Side-chain replacements in a minibinder against a bacterial lipocalin-like domain-containing protein

Target sequence: MTRSFTLLLLVLGACTGDPYKDDSTTDDTNTTDDTNTTDDTNTDDTDDSGTASKLIGSWLSEGENLSPLFAGSFFKYVSVSAVFVADGTYDVQAVDQAGSTYDLTGTYTIDETTTPASILLNQATPNVVTAEGIYEVDDADLLTYEVVQTDPNPYSFVAPTPETGFGSTSGPGLNPGDNVQKYVRQ

Starting binder sequence: QNLSDRQFDDQMRRMREALENADDPYSVLVKILAFFLVFPFFSDEQMERFERFFERFERIFERRQQQ

Co-folded model of the target and the binder:
Amino acid sequence: MTRSFTLLLLVLGACTGDPYKDDSTTDDTNTTDDTNTTDDTNTDDTDDSGTASKLIGSWLSEGENLSPLFAGSFFKYVSVSAVFVADGTYDVQAVDQAGSTYDLTGTYTIDETTTPASILLNQATPNVVTAEGIYEVDDADLLTYEVVQTDPNPYSFVAPTPETGFGSTSGPGLNPGDNVQKYVRQ
Amino acid sequence: QNLSDRQFDDQMRRMREALENADDPYSVLVKILAFFLVFPFFSDEQMERFERFFERFERIFERRQQQ
Repeated sequence: MTRSFTLLLLVLGACTGDPYKDDSTTDDTNTTDDTNTTDDTNTDDTDDSGTASKLIGSWLSEGENLSPLFAGSFFKYVSVSAVFVADGTYDVQAVDQAGSTYDLTGTYTIDETTTPASILLNQATPNVVTAEGIYEVDDADLLTYEVVQTDPNPYSFVAPTPETGFGSTSGPGLNPGDNVQKYVRQ
Repeated sequence: QNLSDRQFDDQMRRMREALENADDPYSVLVKILAFFLVFPFFSDEQMERFERFFERFERIFERRQQQ
């Protein structure tokens, strides 16, 4: 996938137009210079080896459960629903104030050996991208969920990991916690 | 399923209005771009049209910064 955000490059251009800003000590929070080439969620198998994940099922996020990005969106979204199927497919739908729907579909894999668990999404529609992050379902069936597109990742967004925890998605335009979503089982 | 042309045009209109009404359009633009990495619902073709829209807005923004 080609880099599609010329304008975002210009936003980062305050950092890219001057290759010698290293003297300003803006060197880096990104000690992890990697391009997150791994999807290693501990290489745990996500097969159906007998214990179904609590993630499987239908979920709704609305009201105070919407992430700050959705709640503060200029697009005026009012709800997000997600379905995770035991066969490894998912469907996520956002609904705006006018009732229009916006759907993402694809496949997913998970690693529940950590808490929070990790998840990798291979989105197939409307475009092919990879997203990754973390989730946790509590004893009251509240799903906390935080994922971000990482491939293509032309703007160096960093996904949350089990180690960095919820609220830790980072990248241009994001404040800590902006990307945390909460869902109620349906 | 891809966004319909009507849904896409409506999203573009909402974005334009937000940028035109913002005290700091740059910060709004960065949040919009971050949102698309959290919820990427545009097709490749729609992303190209989206990019052209923002290129035009960026030129307008640069001119205002020089005044």

All structures and binding outcomes described here were predicted by computer rather than measured.

1. The first mutant combined V30L, K31L and A34L in the binder's second helix. Val30 had rested on target Pro172 and Gly173, Lys31 had bonded to the Gly173 backbone and paired with Asp178, and Ala34 had contacted Phe157 and Leu174. It came out far behind the starting baseline in the prediction, with no reliable binding mode. Lost charge pairing or crowding could have been responsible.

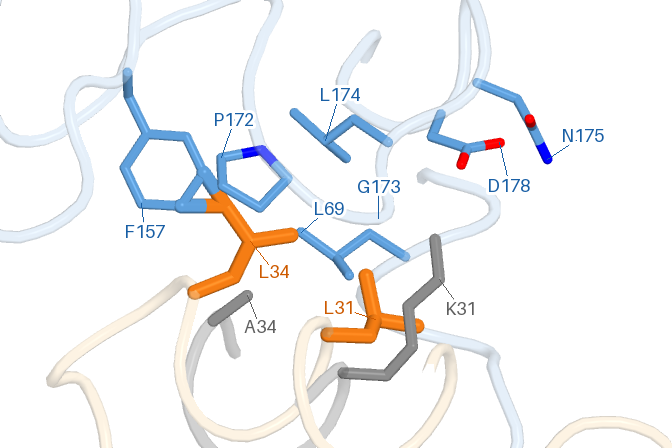
K31L and A34L near target Phe157, Leu174 and Asp178, with old side chains gray, new ones orange and target residues blue. Only one of the repeated predictions is pictured each time, with dashes for its possible hydrogen bonds; only those that persist from model to model count as bonds in the text.

2. F35Y, L37A and F42E were made together. Phe35 had lain against target Leu69, Phe70, Phe75 and Tyr77; Leu37 had contacted Gln149 and Phe157; and Phe42's backbone had bonded to Asn127. Computed binding went down sharply, and the complex could not be modelled confidently. No individual replacement could be blamed.

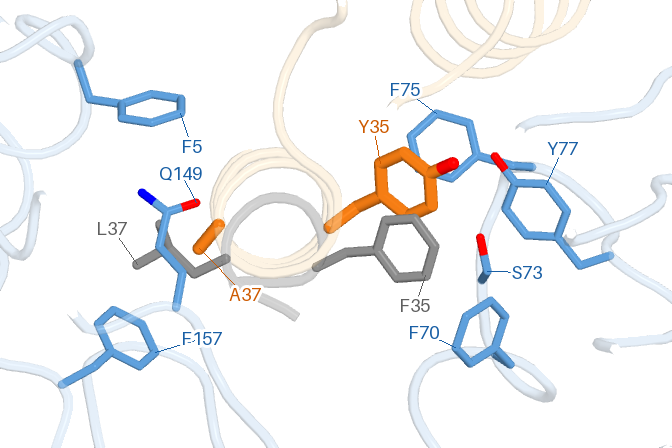
F35Y and L37A, overlaid on the baseline pose, near target Phe75, Gln149 and Phe157.

3. L3R put a charge near the binder's N-terminus, where leucine had touched target Tyr102. The prediction was essentially unchanged. Arg3 found no stable partner, suggesting that the leucine contact was dispensable.

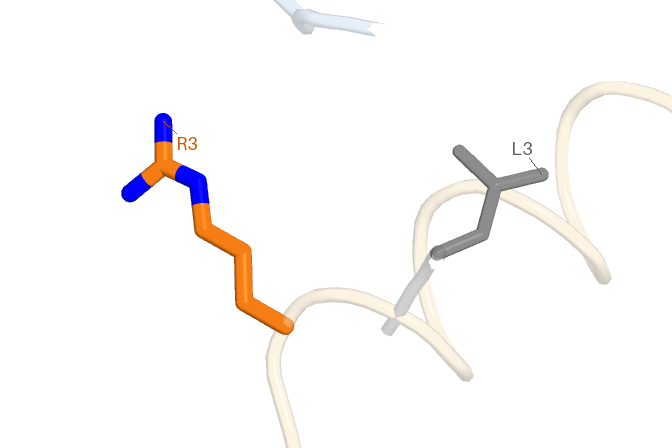
L3R, with the old binder overlaid on the new pose and no target residue close enough to draw.

4. F41Y added a hydroxyl to a binder loop residue resting on target Tyr102. The mutant was predicted to bind more weakly. Tyr41 kept that contact, reached Pro126 and hydrogen-bonded to the Asp103 backbone, but the binder shifted. The accompanying losses, including the salt bridge from binder Lys31 to target Asp178, may have outweighed the gains.

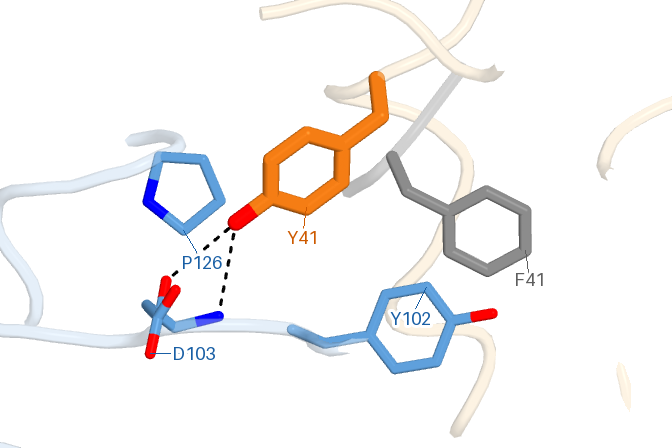
F41Y beside target Tyr102, Asp103 and Pro126, with the old binder overlaid on the new pose.

5. Q11F, R14L and P40L were combined. In the binder's first helix, Gln11 had hydrogen-bonded to target Tyr102, and Arg14 had engaged the Phe75 backbone and Asp96; in the loop, Pro40's backbone had bonded to Gln123. The predicted effect was strongly negative, leaving the binder's placement uncertain. Removing polar partners or loosening the proline-constrained loop might explain this.

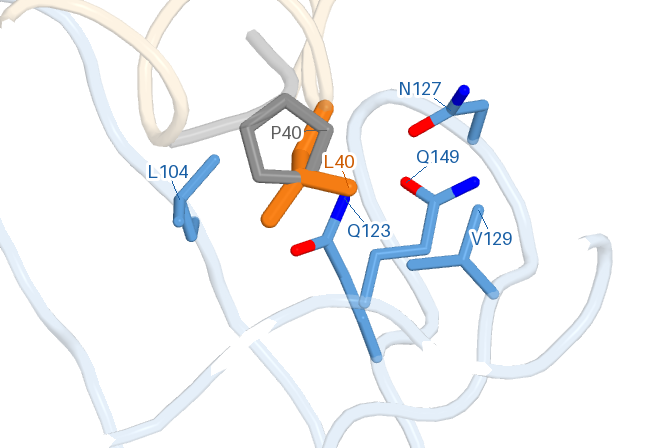
P40L, overlaid on the baseline pose, near target Gln123, Val129 and Gln149.

6. L37M altered a second-helix residue that lay against target Gln149 and Phe157 and shared a backbone hydrogen bond with Gln149. This mutant came out ahead in the prediction and became the baseline. Met37 preserved those interactions, while binder Arg14 gained a bond to the target Phe74 backbone and binder Ala34 reached Gly173. The flexible, unbranched methionine perhaps let the helix settle more closely.

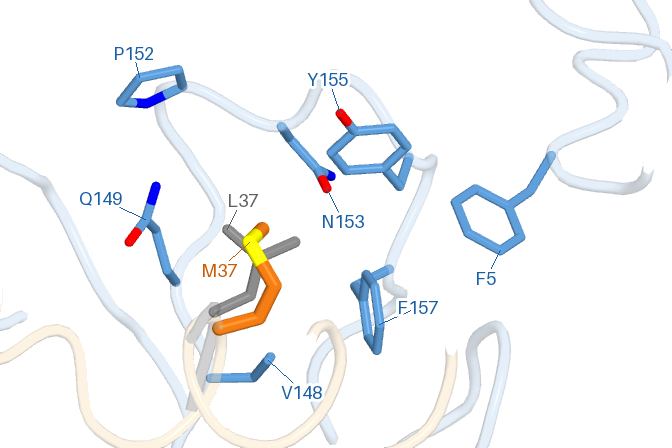
L37M near target Gln149, Tyr155 and Phe157.

7. E62D shortened an acidic side chain in the binder's third helix that had no persistent target contact. Computed binding held level. Asp62 was similarly unengaged, which probably explained the indifference.

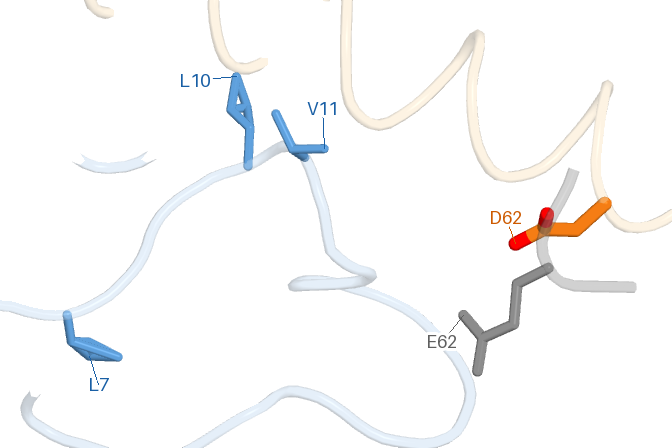
E62D near target Leu7, Leu10 and Val11.

8. Q65W placed a large aromatic near the binder's C-terminus, where glutamine had lacked a regular partner. The predicted effect was neutral. Trp65 made no lasting contact either, so its bulk apparently went unused.

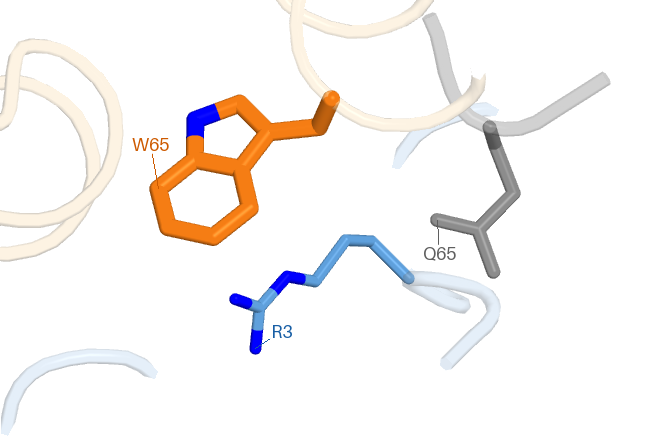
Q65W near target Arg3, with the old binder overlaid on the new pose.

9. Y26K and A34V accompanied a repeat of F41Y. Tyr26 had grazed target Leu7, Ala34 had fitted against Phe157, Gly173 and Leu174, and Phe41 had contacted Phe75 and Tyr102. The mutant was predicted to bind far more weakly and yielded no dependable pose. F41Y had already been unfavorable alone, and branching at position 34 may have added crowding.

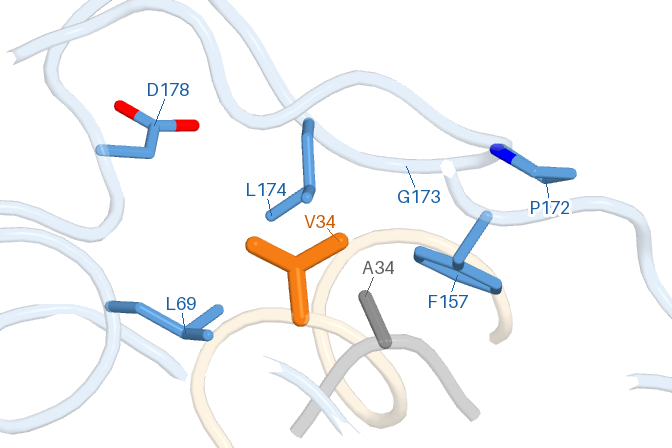
A34V, overlaid on the baseline pose, among target Phe157, Gly173 and Leu174.

10. Q11W and V30F introduced aromatics where Gln11 had engaged target Phe75 and Tyr102, and Val30 had touched Pro172 and Gly173. The mutant tied with the baseline in the prediction. Trp11 lay on target Phe74 and Phe75 without the Tyr102 hydrogen bond, Phe30 retained only Pro172, and binder Arg14 lost its hold on Phe74. Gains and losses seemingly cancelled.

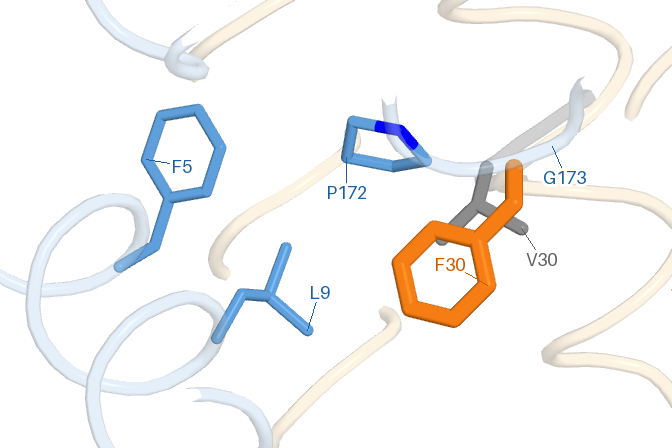
V30F beside target Pro172 and Gly173.

11. M15N, A18G and L33A trimmed hydrophobic side chains: Met15 and Ala18 had rested on target Phe74, and Leu33 on Tyr155. Computed binding went down. Asn15 and Gly18 only brushed Phe74, Ala33 still met Tyr155, and binder Phe39 lost target Ala94 and Tyr102. Poorer coverage of the target's aromatic rings was a plausible cause.

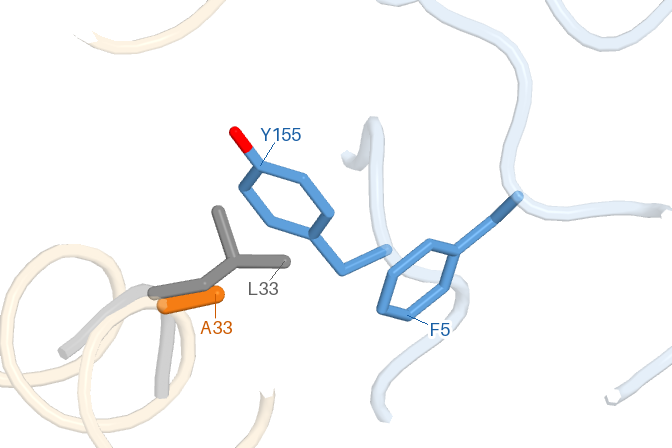
L33A near target Phe5 and Tyr155.

12. Q1S, F42Y and F54I changed residues with only glancing contacts: Gln1 with target Asp103, Phe42 with Pro126 and Asn127, and Phe54 with Tyr155. The predicted effect was positive, and all three were carried forward. Tyr42's backbone bonded to Asn127, Ser1 skimmed Thr101, Tyr102 and Asp103, and Ile54 had no steady partner. A better-seated binder loop may have helped, but no replacement was tested alone.

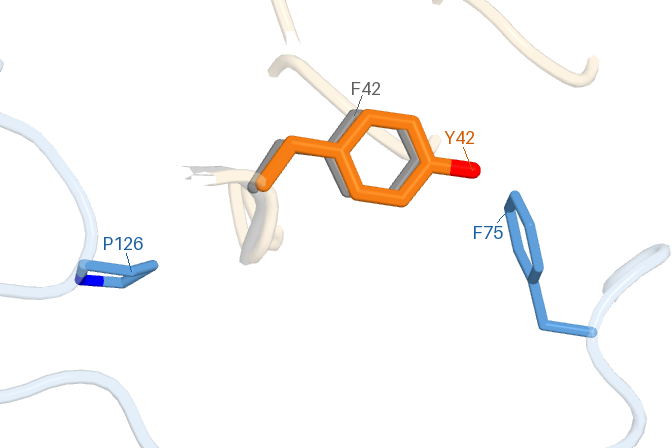
F42Y near target Phe75 and Pro126.

13. F35E put an acid in the second helix, where phenylalanine had contacted target Leu69, Phe70, Ser73, Phe75 and Tyr77. The mutant was predicted to bind more tightly and became the baseline. Glu35 still lay along this target loop and now hydrogen-bonded to the backbone of Phe74 and Phe75, while binder Val38 reached Phe70. The carboxylate probably accepted bonds from backbone amides, which phenylalanine's ring could not do. This apparently outweighed binder Lys31 losing its bond to target Gly173.

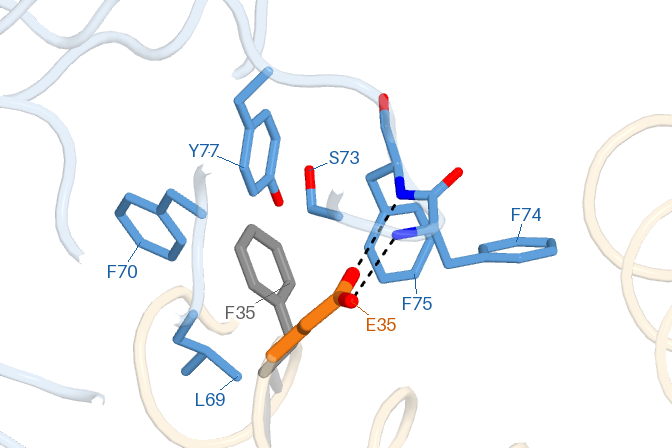
F35E beside target Leu69, Ser73, Phe74 and Phe75.

14. N2M changed an N-terminal binder residue with no consistent target contact. Predicted affinity stayed about the same. Met2 grazed target Pro126 and binder Ser1 gained a backbone bond to Asp103, but these peripheral contacts seemed to add little.

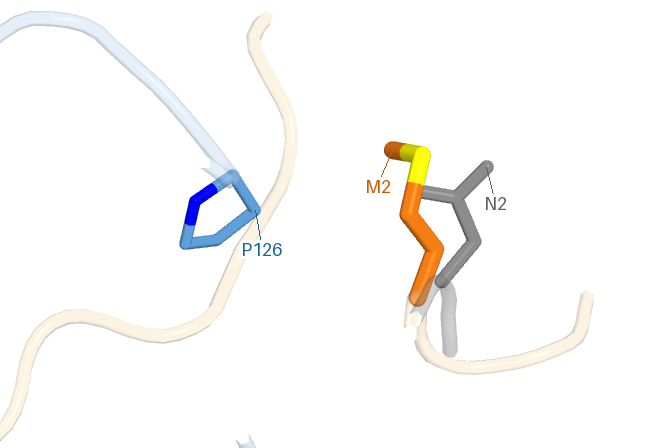
N2M near target Pro126.

15. F36V and M47Q replaced residues in the second and third helices, neither of which steadily touched the target in the baseline. The pair was expected to enhance affinity and was retained. Val36 settled on target Phe75, and Gln47 lightly met Asn127. Binder Leu33, Val38 and Pro40 gained target Phe157, Val148 and Val129, respectively. The smaller valine may have allowed a closer fit, although its effect was not isolated.

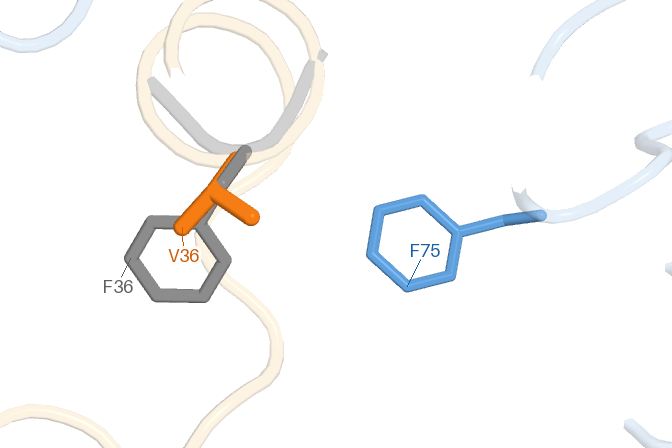
F36V beside target Phe75.

16. K31L was now tested alone, at a lysine that only skirted target Leu69, Gly72, Ser73, Phe74 and Gly173. Computed binding fell steeply, and no credible pose emerged. Such faint contacts did not explain the loss, though lysine's charge may have mattered near target Asp178, its earlier partner. This replacement might also have sufficed to undermine the first mutant.

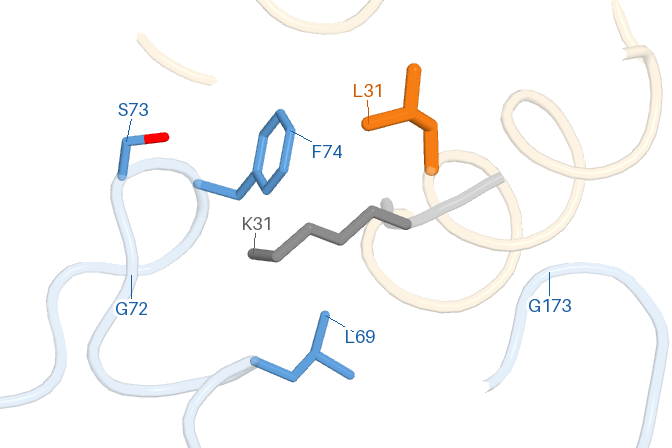
K31L near target Ser73, Phe74 and Gly173.

17. E51F and E55D altered the third helix, where Glu51 had rested on target Tyr155 and Glu55 had no stable partner. The mutant came out far behind in the prediction, without a trustworthy pose. The old contacts offered little explanation; a bulky ring or aspartate's weaker helix preference may have contributed.

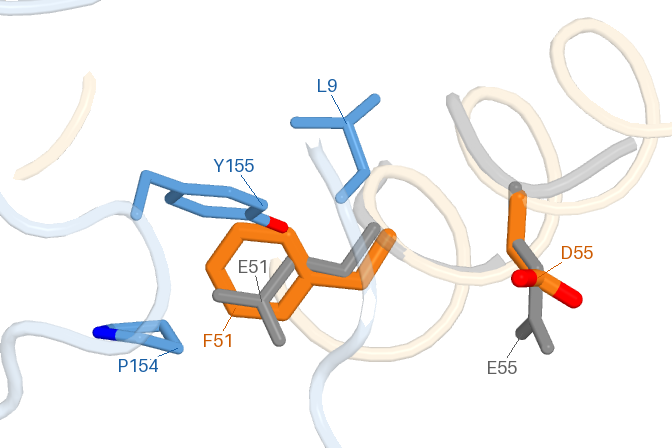
E51F and E55D, overlaid on the baseline pose, near target Pro154 and Tyr155.

The best design was mutant 15, carrying Q1S, F35E, F36V, L37M, F42Y, M47Q and F54I. It came out far ahead of the start in the prediction, with a confidently modelled interface.

Final binder sequence: SNLSDRQFDDQMRRMREALENADDPYSVLVKILAEVMVFPFYSDEQQERFERFIERFERIFERRQQQ

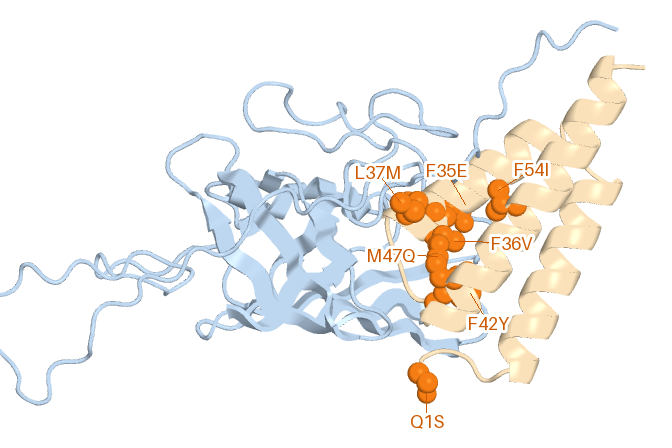
The final complex, with the target pale blue, the binder pale orange and side chains differing from the start as orange spheres.

Overall, the predictions favored an interface built on the binder's second helix and following loop. They preferred glutamate at position 35, bonded to the backbone of target Phe74 and Phe75, with hydrophobic Met15, Ile32 and Val36 covering that aromatic pair. Flexible methionine suited position 37, against target Gln149, Tyr155 and Phe157. Binder Phe39, never varied, occupied a hydrophobic patch formed by target Phe70, Val92, Ala94, Tyr102 and Leu104. The backbones of binder Met37, Pro40 and Tyr42 bonded to target Gln149, Gln123 and Asn127, respectively.

The predictions also favored keeping binder Lys31 and Phe41, and argued against leucine and tyrosine, respectively, at those positions. On weaker evidence from combined replacements, they discouraged enlarging Ala34, trimming the side chains facing target Phe74, or disturbing Pro40 and the Glu51 and Glu55 pair. Single replacements near either end of the binder offered no predicted benefit.